# Antibody variants against the sporulation protein YlmC

An arginine on a strand of YlmC, a sporulation protein from Bacillota, offers a binder both a charged side chain and a stretch of backbone to pair with. Nearby lie an acidic loop and a hydrophobic patch. The binder here is an antibody Fv.

Target sequence: METRIAELRYKEVISVEDGARYGYVGDMEVDLETGQVKALIVPGRRRFFGLFGREEDKIIPWNAVKRFGEDIILVET

Starting design: VH: EVQLVQSGAEVKKPGESLKISCKGSGYTDTKDWIGWVRQMPGKGLEWMGIIMIAVDYVRYSPSFQGQVTISADKSITTAYLQWSSLKASDTAMYYCARTKYQGERGFVDLWGQGTLVTVSS VL: DIVMTQTPLSSPVTLGQPASISCRSSQSLVSFLGYNKLSWLQQRPGQPPRLLIYEASNRYSGVPDRFSGSGAGTDFTLKISRVEAEDVGVYYCMQIVFLPHTFGGGTKVEIK

Modelled complex:
């Protein structure tokens, strides 16, 4: 199964165990030697257009992904 | 008004099948989770498993894996708990419960009224 | 599985006096995002459970301010500052940080 990076950005990352909505995928880490995705990155939230800082990015290891839906990525961290 | 409404009480014999329901009303967010909880007479609460209706993703407690089936019909926002062959030890009150999530925060905030299942000869 | 141990098993209380319930978990209830995923539930006689406290210390909407929660990690406390007749029932702690989700054994609060 294949997808494009732009399509991942419309998917909300949700924890299986505690149900937390981590936010939407913004980036990913790729191993340049193998081409494998190592992690999904959920950017930290911005406040007041970024004027009052930003939360840290959430790094979701690829092996934490349990299911893809149309607008959801379920993860177990 | 948001509610979880469960199907009515059941009286069954060992070996019979049963499917009970938990319907959300006033419920608009399909990304919430519906859990099933057993309470045996005079006993505490036991978590049986959970489903996210939107993607039909189910996880069971190890104690209940293979003993029951959790399923859903997302067109009517209903979760189900199902036995293929009831035992007398399945006599209990069964609750469904919603975990609502707002960002990183989770609330087990809504409980069905319960379905009493009695299994006797 | 995370084992949740509640004490006491029974708490008879004079009306208007405080009650305190302890919950201890076999491992930390701090989630991936750093939240203590411990809830307190109340079950009145003949009724389904209802949420009182979420994430260890936050009162759920509509819960009287005589209920308060505290603690972190593995040790948590529910306090009722002035017990009223309507507070009779069984109280459970519940963790939602790891599957399977687990409950404490319950604490019965009753008027003596």
């Amino acid at each position: 199964m294949e997808t494009r990076i732009a399509e991942l950005r419309y998917k909300e990352v949700i924890s299986v165990e505690d149900g937390a909505r981590y936010g939407y995928v913004g980036d990913m880490e790729v191993d340049l030697e193998t081409g494998q995705v190592k992690a999904l990155i959920v950017p930290g939230r911005r406040r007041f257009f970024g004027l009052f800082g930003r939360e840290e990015d959430k790094i979701i290891p690829w092996n934490a992904v349990k299911r893809f839906g149309e607008d959801i990525i379920l993860v177990e961290t | 008004e948001v509610q979880l409404v469960q199907s009515g009480a059941e009286v069954k014999k060992p070996g019979e099948s049963l499917k009970i329901s938990c319907k959300g009303s006033g419920y608009t967010d399909t990304k919430d989770w519906i859990g099933w909880v057993r309470q045996m007479p005079g006993k505490g609460l036991e978590w049986m498993g959970i489903i996210m209706i939107a993607v039909d993703y189910v996880r069971y407690s190890p104690s209940f894996q293979g003993q029951v089936t959790i399923s859903a019909d997302k067109s009517i926002t209903t979760a189900y708990l199902q036995w293929s062959s009831l035992k007398a030890s399945d006599t209990a009150m069964y609750y469904c419960a919603r975990t609502k999530y707002q960002g990183e925060r989770g609330f087990v905030d809504l409980w069905g009224q319960g379905t009493l299942v009695t299994v006797s000869s | 599985d995370i084992v949740m141990t509640q004490t006491p098993l029974s708490s008879p209380v004079t009306l208007g006096q405080p009650a305190s319930i302890s919950c201890r978990s076999s491992q930390s209830l701090v989630s991936f995002l750093g939240y203590n995923k411990l809830s307190w539930l109340q079950q009145r006689p003949g009724q389904p459970p209802r949420l009182l406290i979420y994430e260890a210390s936050n009162r759920y909407s509509g819960v009287p301010d005589r209920f308060s929660g505290s603690g972190a990690g593995t040790d948590f406390t529910l306090k009722i500052s002035r017990v009223e007749a309507e507070d009779v029932g069984v109280y459970y702690c519940m963790q939602i940080v790891f599957l399977p989700h687990t409950f404490g054994g319950g604490t019965k609060v009753e008027i003596k």

All structures and binding outcomes are computational estimates, and none has been measured. Numbering runs sequentially along each chain. Antibody residues are marked VH or VL, and unmarked residues belong to YlmC.

In the starting model, the arginine, R21, forms a salt bridge with VH D29 and pairs with the backbone of VH G103. VH W33, VH M52, VH V55 and VH Y57 cover the patch of I14, V16, I72 and L74, while VH Y101 rests against D18 in the acidic loop. Each mutant is made from, and compared with, the best design so far.

## VH D29L and VH Y57F

VH D29L with VH Y57F is predicted to be tolerated. Leucine gives up the salt bridge to R21, while phenylalanine still covers V16 and L74 but loses R67. Neither lost contact appears essential, although a new one between VL F98 and E17 may compensate. The starting design is retained.

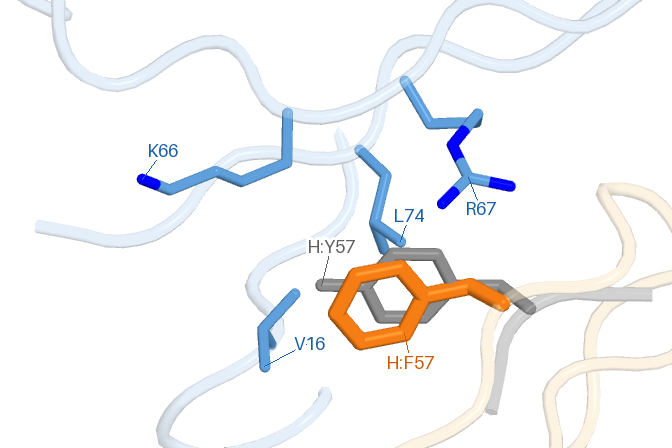
VH Y57F is shown with the old side chain in gray, the new one in orange, and target residues V16, K66, R67 and L74 in blue. Throughout, dashed lines are the polar contacts of just the one model drawn; the text counts only contacts that most of the models share.

## VH Y101T and VL F32M

Combining VH Y101T with VL F32M is predicted to be strongly advantageous. The tyrosine lies across D18, G19 and R21 and hydrogen-bonds to the D18 backbone, whereas threonine touches G19 and hydrogen-bonds to R21. D18 gains a salt bridge with VL K37 and contact with VL I96, suggesting that the smaller residue lets VL approach the loop. VL M32 rests on T77, which the phenylalanine only grazes. Their contributions cannot be separated, and both mutations are carried forward.

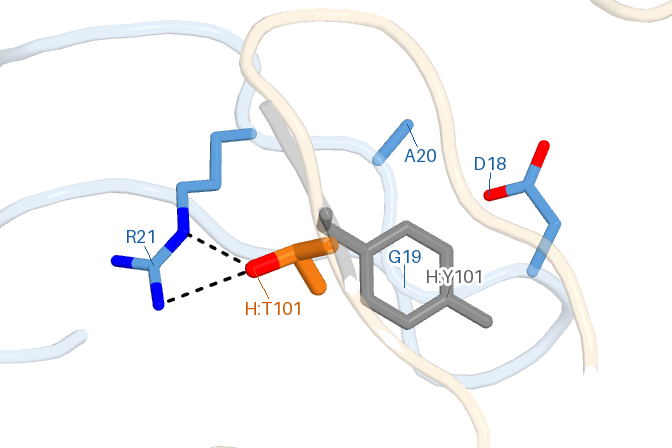
VH Y101T is shown with target residues D18, G19, A20 and R21.

## VH D29Q, VH K31N and VH V55E

The triple mutant VH D29Q, VH K31N and VH V55E is predicted to be tolerated. Neither amide holds a steady contact, so the salt bridges to R21 and D71 disappear. Glutamate keeps valine's backbone hydrogen bond to R67 and its packing against I72 and L74, presumably through its nonpolar stem. With no clear gain, the mutations are set aside.

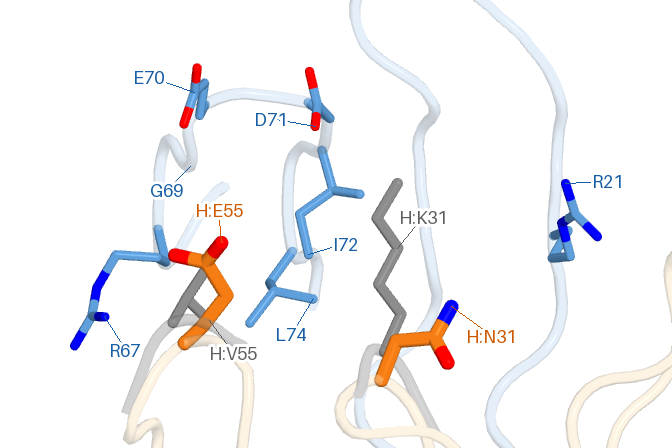
VH V55E and VH K31N appear with target residues R21, R67, D71, I72 and L74.

## VH R59F and VL L99E

Together, VH R59F and VL L99E are predicted to be severely damaging. The mutant cannot be placed reliably on the target, so its contacts are unknown. Phenylalanine cannot replace the arginine's salt bridge to E76, and glutamate would put a negative charge where leucine touches acidic E17. Either could be responsible, and neither is kept.

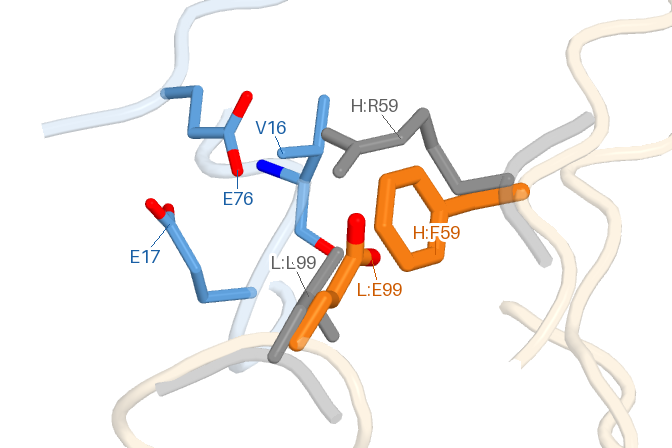
VL L99E and VH R59F are shown with target residues V16, E17 and E76.

## VH G106P and VL I96L

VH G106P plus VL I96L is predicted to be damaging. Proline meets D18, G19 and A20, where glycine only brushes D18, but leucine loses most of isoleucine's contact with D18. The salt bridge from VH E104 to K58 and the hydrogen bond from VH W33 to S15 also go. A stiffer CDR-H3 may fit less well despite the added packing, and the pair is dropped.

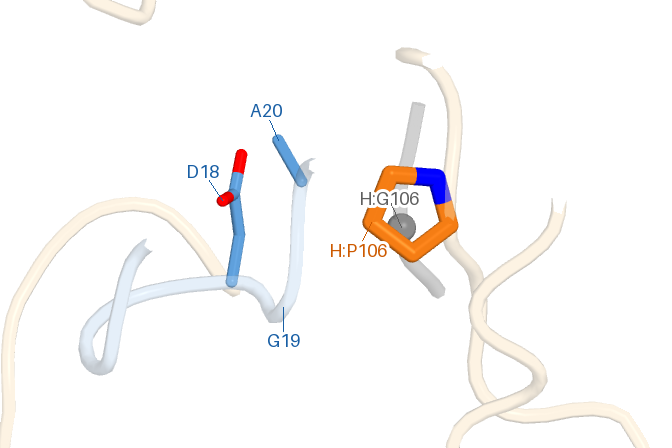
VH G106P appears beside target residues D18, G19 and A20.

## VH M52V and VL M32F

Pairing VH M52V with the reversion VL M32F is predicted to be advantageous. At VH 52, methionine spans I14, I72 and L74, whereas valine reaches only L74. The restored VL F32 adds Y22 and I60 to the contact with T77, and VH D56 regains a backbone hydrogen bond to R67. Broader aromatic packing may outweigh the smaller footprint at VH 52, though neither mutation is tested alone. Both enter the best design so far.

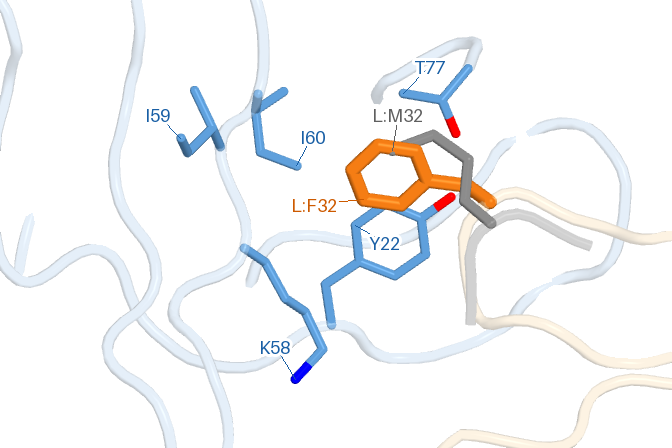
VL M32F is shown with target residues Y22, K58, I60 and T77.

## VL L33I and VL L99R

The mutations VL L33I and VL L99R are predicted to be damaging. Isoleucine preserves the contacts with Y22 and K58. Arginine exchanges leucine's packing against V16 and E17 for a salt bridge to E76, but comes close to positively charged K66. Lost packing and repulsion plausibly cost more than the bridge supplies, and both leucines stay.

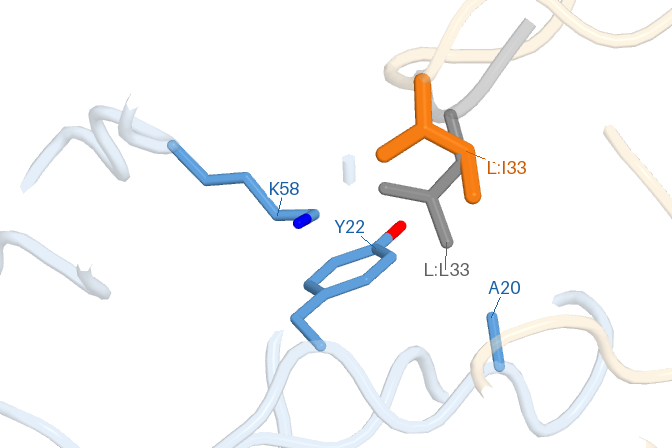
VL L33I appears with target residues A20, Y22 and K58.

## VH W33L, VH Y57W and VH G103Y

As a set, VH W33L, VH Y57W and VH G103Y are predicted to be advantageous. Leucine still touches V16 and G19 but loses I14 and a hydrogen bond to the V16 backbone. VH W57 covers V16, K66, R67 and L74, as its predecessor does, with a larger ring system. VH Y103 trades glycine's backbone bond to R21 for packing against R45 and hydrogen bonds to E55 and K58. This wider reach may contribute to the gain, and all three are carried forward.

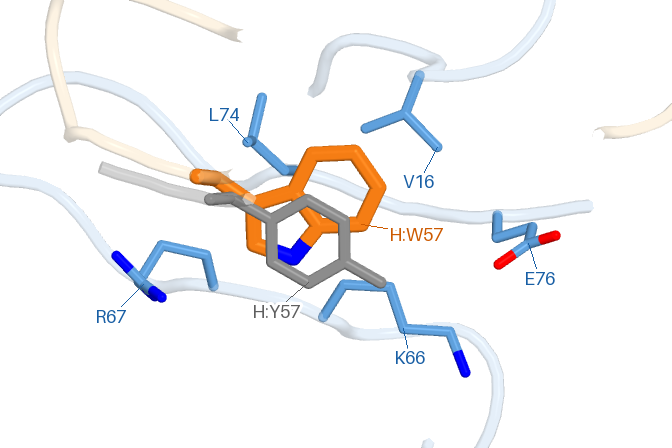
VH Y57W is shown with target residues V16, K66, R67, L74 and E76.

## VH K31R and VL S31Y

VH K31R with VL S31Y is predicted to be severely damaging. Arginine moves the salt bridge from D71 to E12 and, like lysine, sits near the positive R21. Serine scarcely reaches D18, whereas tyrosine presses against E17 and D18 and hydrogen-bonds to S15, E17, Y22 and T77. These richer contacts do not explain the large setback. The mutant is discarded.

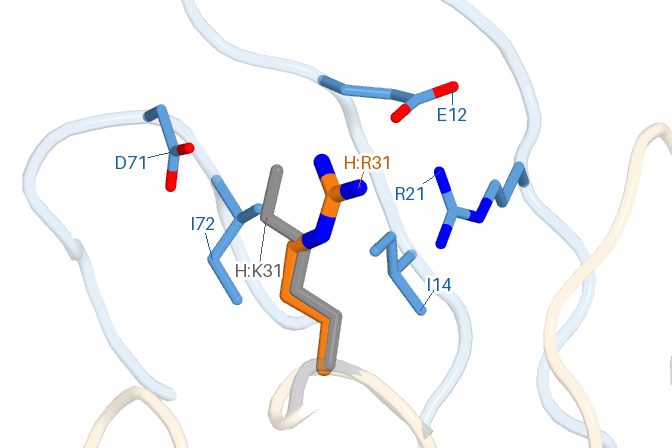
VH K31R appears with target residues E12, I14, R21, D71 and I72.

## VH Q102K and VH G106L

Introducing VH Q102K and VH G106L is predicted to be severely damaging. Glutamine's backbone hydrogen bonds with G19 and R21 vanish, and neither new residue engages the target steadily. Neighboring VH T101 also loses I14, G19 and its hydrogen bond to R21. CDR-H3 seems to be displaced, perhaps by a positive charge near R21 or by the loss of a small, flexible glycine. Neither mutation is kept.

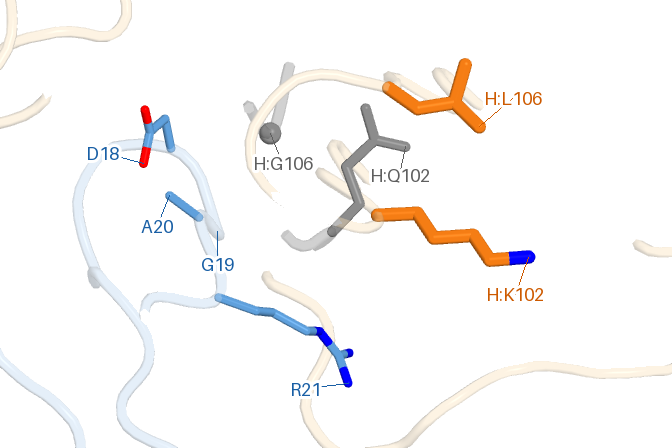
VH Q102K and VH G106L are shown with target residues D18, G19, A20 and R21.

## VH K31V and VH E104K

The double mutant VH K31V and VH E104K is predicted to be tolerated. Valine loses the D71 salt bridge but removes a positive charge near R21 and lies against I14 and I72. VH K104 keeps the backbone bond to R21 and forms a salt bridge with E55 in place of K58. Having partners of both signs nearby probably accommodates the charge reversal. The best design so far is unchanged.

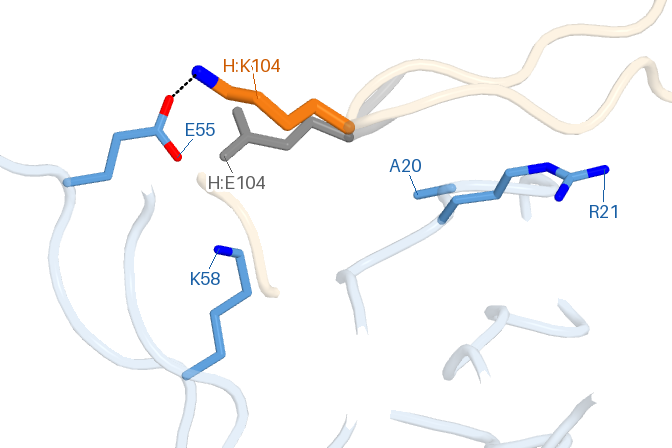
VH E104K appears with target residues A20, R21, E55 and K58.

## VH K31T, VH L33G and VH T101Q

In combination, VH K31T, VH L33G and VH T101Q are predicted to be severely damaging. No dependable model of the complex emerges. Glycine removes the side chain covering V16 and G19, and glutamine may be too long for threonine's place among I14, G19 and R21. These are likelier causes than losing the D71 salt bridge from VH K31, which tolerated mutants also lack. All three are dropped.

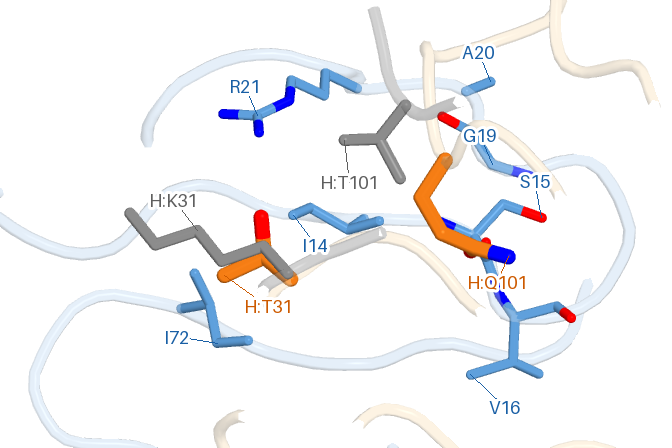
VH T101Q and VH K31T are laid onto the earlier design's pose, with target residues I14, V16, G19, R21 and I72.

## VH Y103G, VH E104Y and VL L33N

VH Y103G, VH E104Y and VL L33N are together predicted to be damaging. Glycine gives up R45, E55 and K58. VH Y104 keeps the backbone bond to R21 but loses the K58 salt bridge, and VL N33 holds Y22 while releasing K58. VH Q102 loses its backbone pairing too, so the cost is probably spread over several contacts. The mutant is not retained.

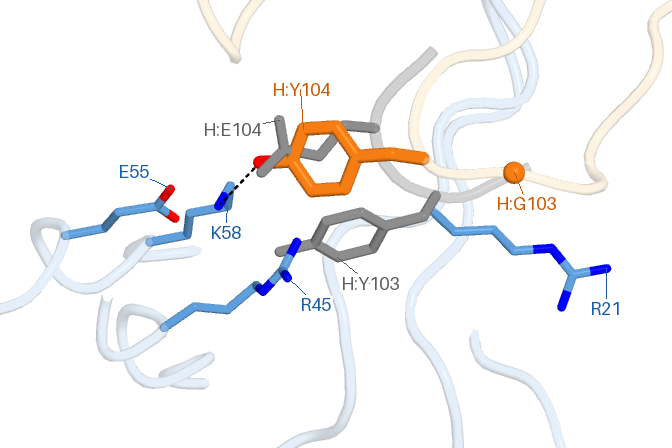
VH E104Y and VH Y103G are shown with target residues R21, R45, E55 and K58, with the old binder laid onto the new pose.

## VH F107M and VL I96V

VH F107M alongside VL I96V is predicted to be tolerated. Phenylalanine's marginal contact with D18 becomes a backbone hydrogen bond, and valine touches D18 as isoleucine does. Both positions stay hydrophobic, which may be why little changes. Neither mutation is adopted.

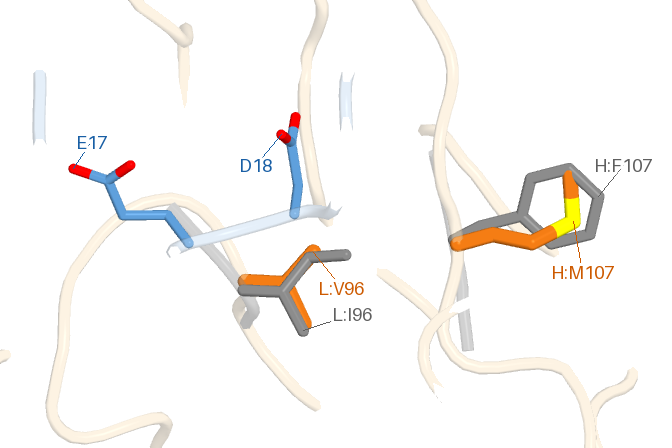
VL I96V and VH F107M appear with target residues E17 and D18.

## VH D56E, VH T99R and VL F98H

The mutant carrying VH D56E, VH T99R and VL F98H is predicted to be damaging. Either acid at VH 56 only skims R67. Threonine touches D18, while arginine spreads across E17, D18 and G19 and hydrogen-bonds to the backbone of V16 and E17. Histidine adds a hydrogen bond to E17. However, VH V55 loses I72 and VL L99 loses V16, so the polar gains may come at the expense of hydrophobic packing. The set is left behind.

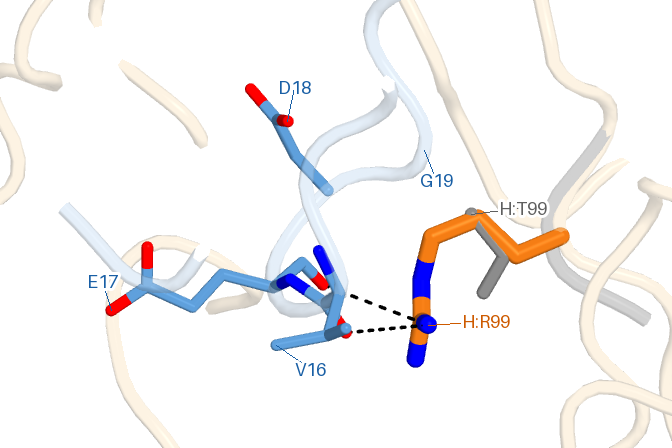
VH T99R is shown with target residues V16, E17, D18 and G19.

## VH V55Y and VH Y103D

VH V55Y with VH Y103D is predicted to be damaging. VH Y55 keeps I72 and the backbone bond to R67, but leaves L74 for G69 and a hydrogen bond to D71. Aspartate pairs with the R21 backbone but loses R45, E55 and K58, probably because it lacks tyrosine's reach. The best design so far stands.

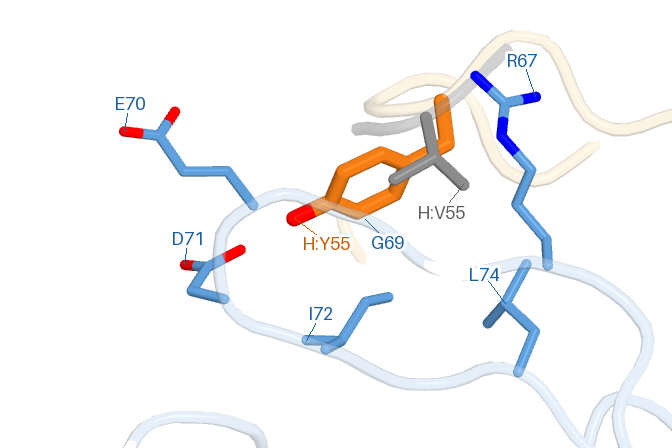
VH V55Y appears with target residues R67, G69, D71, I72 and L74.

## What YlmC asks of a binder

The best design overall differs from the start by VH W33L, VH M52V, VH Y57W, VH Y101T and VH G103Y. Together these are predicted to be strongly advantageous, and the interface is modelled with confidence.

Final design: VH: EVQLVQSGAEVKKPGESLKISCKGSGYTDTKDLIGWVRQMPGKGLEWMGIIVIAVDWVRYSPSFQGQVTISADKSITTAYLQWSSLKASDTAMYYCARTKTQYERGFVDLWGQGTLVTVSS VL: DIVMTQTPLSSPVTLGQPASISCRSSQSLVSFLGYNKLSWLQQRPGQPPRLLIYEASNRYSGVPDRFSGSGAGTDFTLKISRVEAEDVGVYYCMQIVFLPHTFGGGTKVEIK

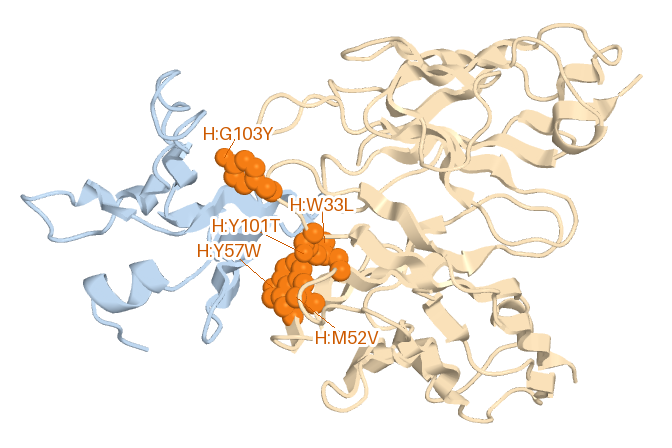
The whole final complex is shown with the target in pale blue, the binder in pale orange and the side chains that differ from the start as orange spheres.

The predictions favor a CDR-H3 that lies along the target strand from G19 to R21, with a compact threonine at VH 101, backbone pairing through VH 102 and VH 104, and glycine at VH 106. They also favor tyrosine at VH 103, reaching R45, E55 and K58. Because the mutations come in groups, these single-position preferences are inferences.

Around that loop, the favored contacts are largely hydrophobic. VH L33, VH V52, VH V55, VH W57 and VL L99 cover V16, I72 and L74, while aromatic VL F32 and aliphatic VL L33 meet Y22. Positive side chains at VL 37 and VH 59 complement D18 and E76, whereas the charges at VH 29, VH 31 and VH 104 appear more negotiable.

The predictions argue against enlarging VH 99, VH 101, VH 106 or VL 31, placing either charge at VL 99, or removing the side chain at VH 33. Extra hydrogen bonds and salt bridges do not reliably improve predicted binding, and preserving the backbone pairing and hydrophobic cover appears to matter more.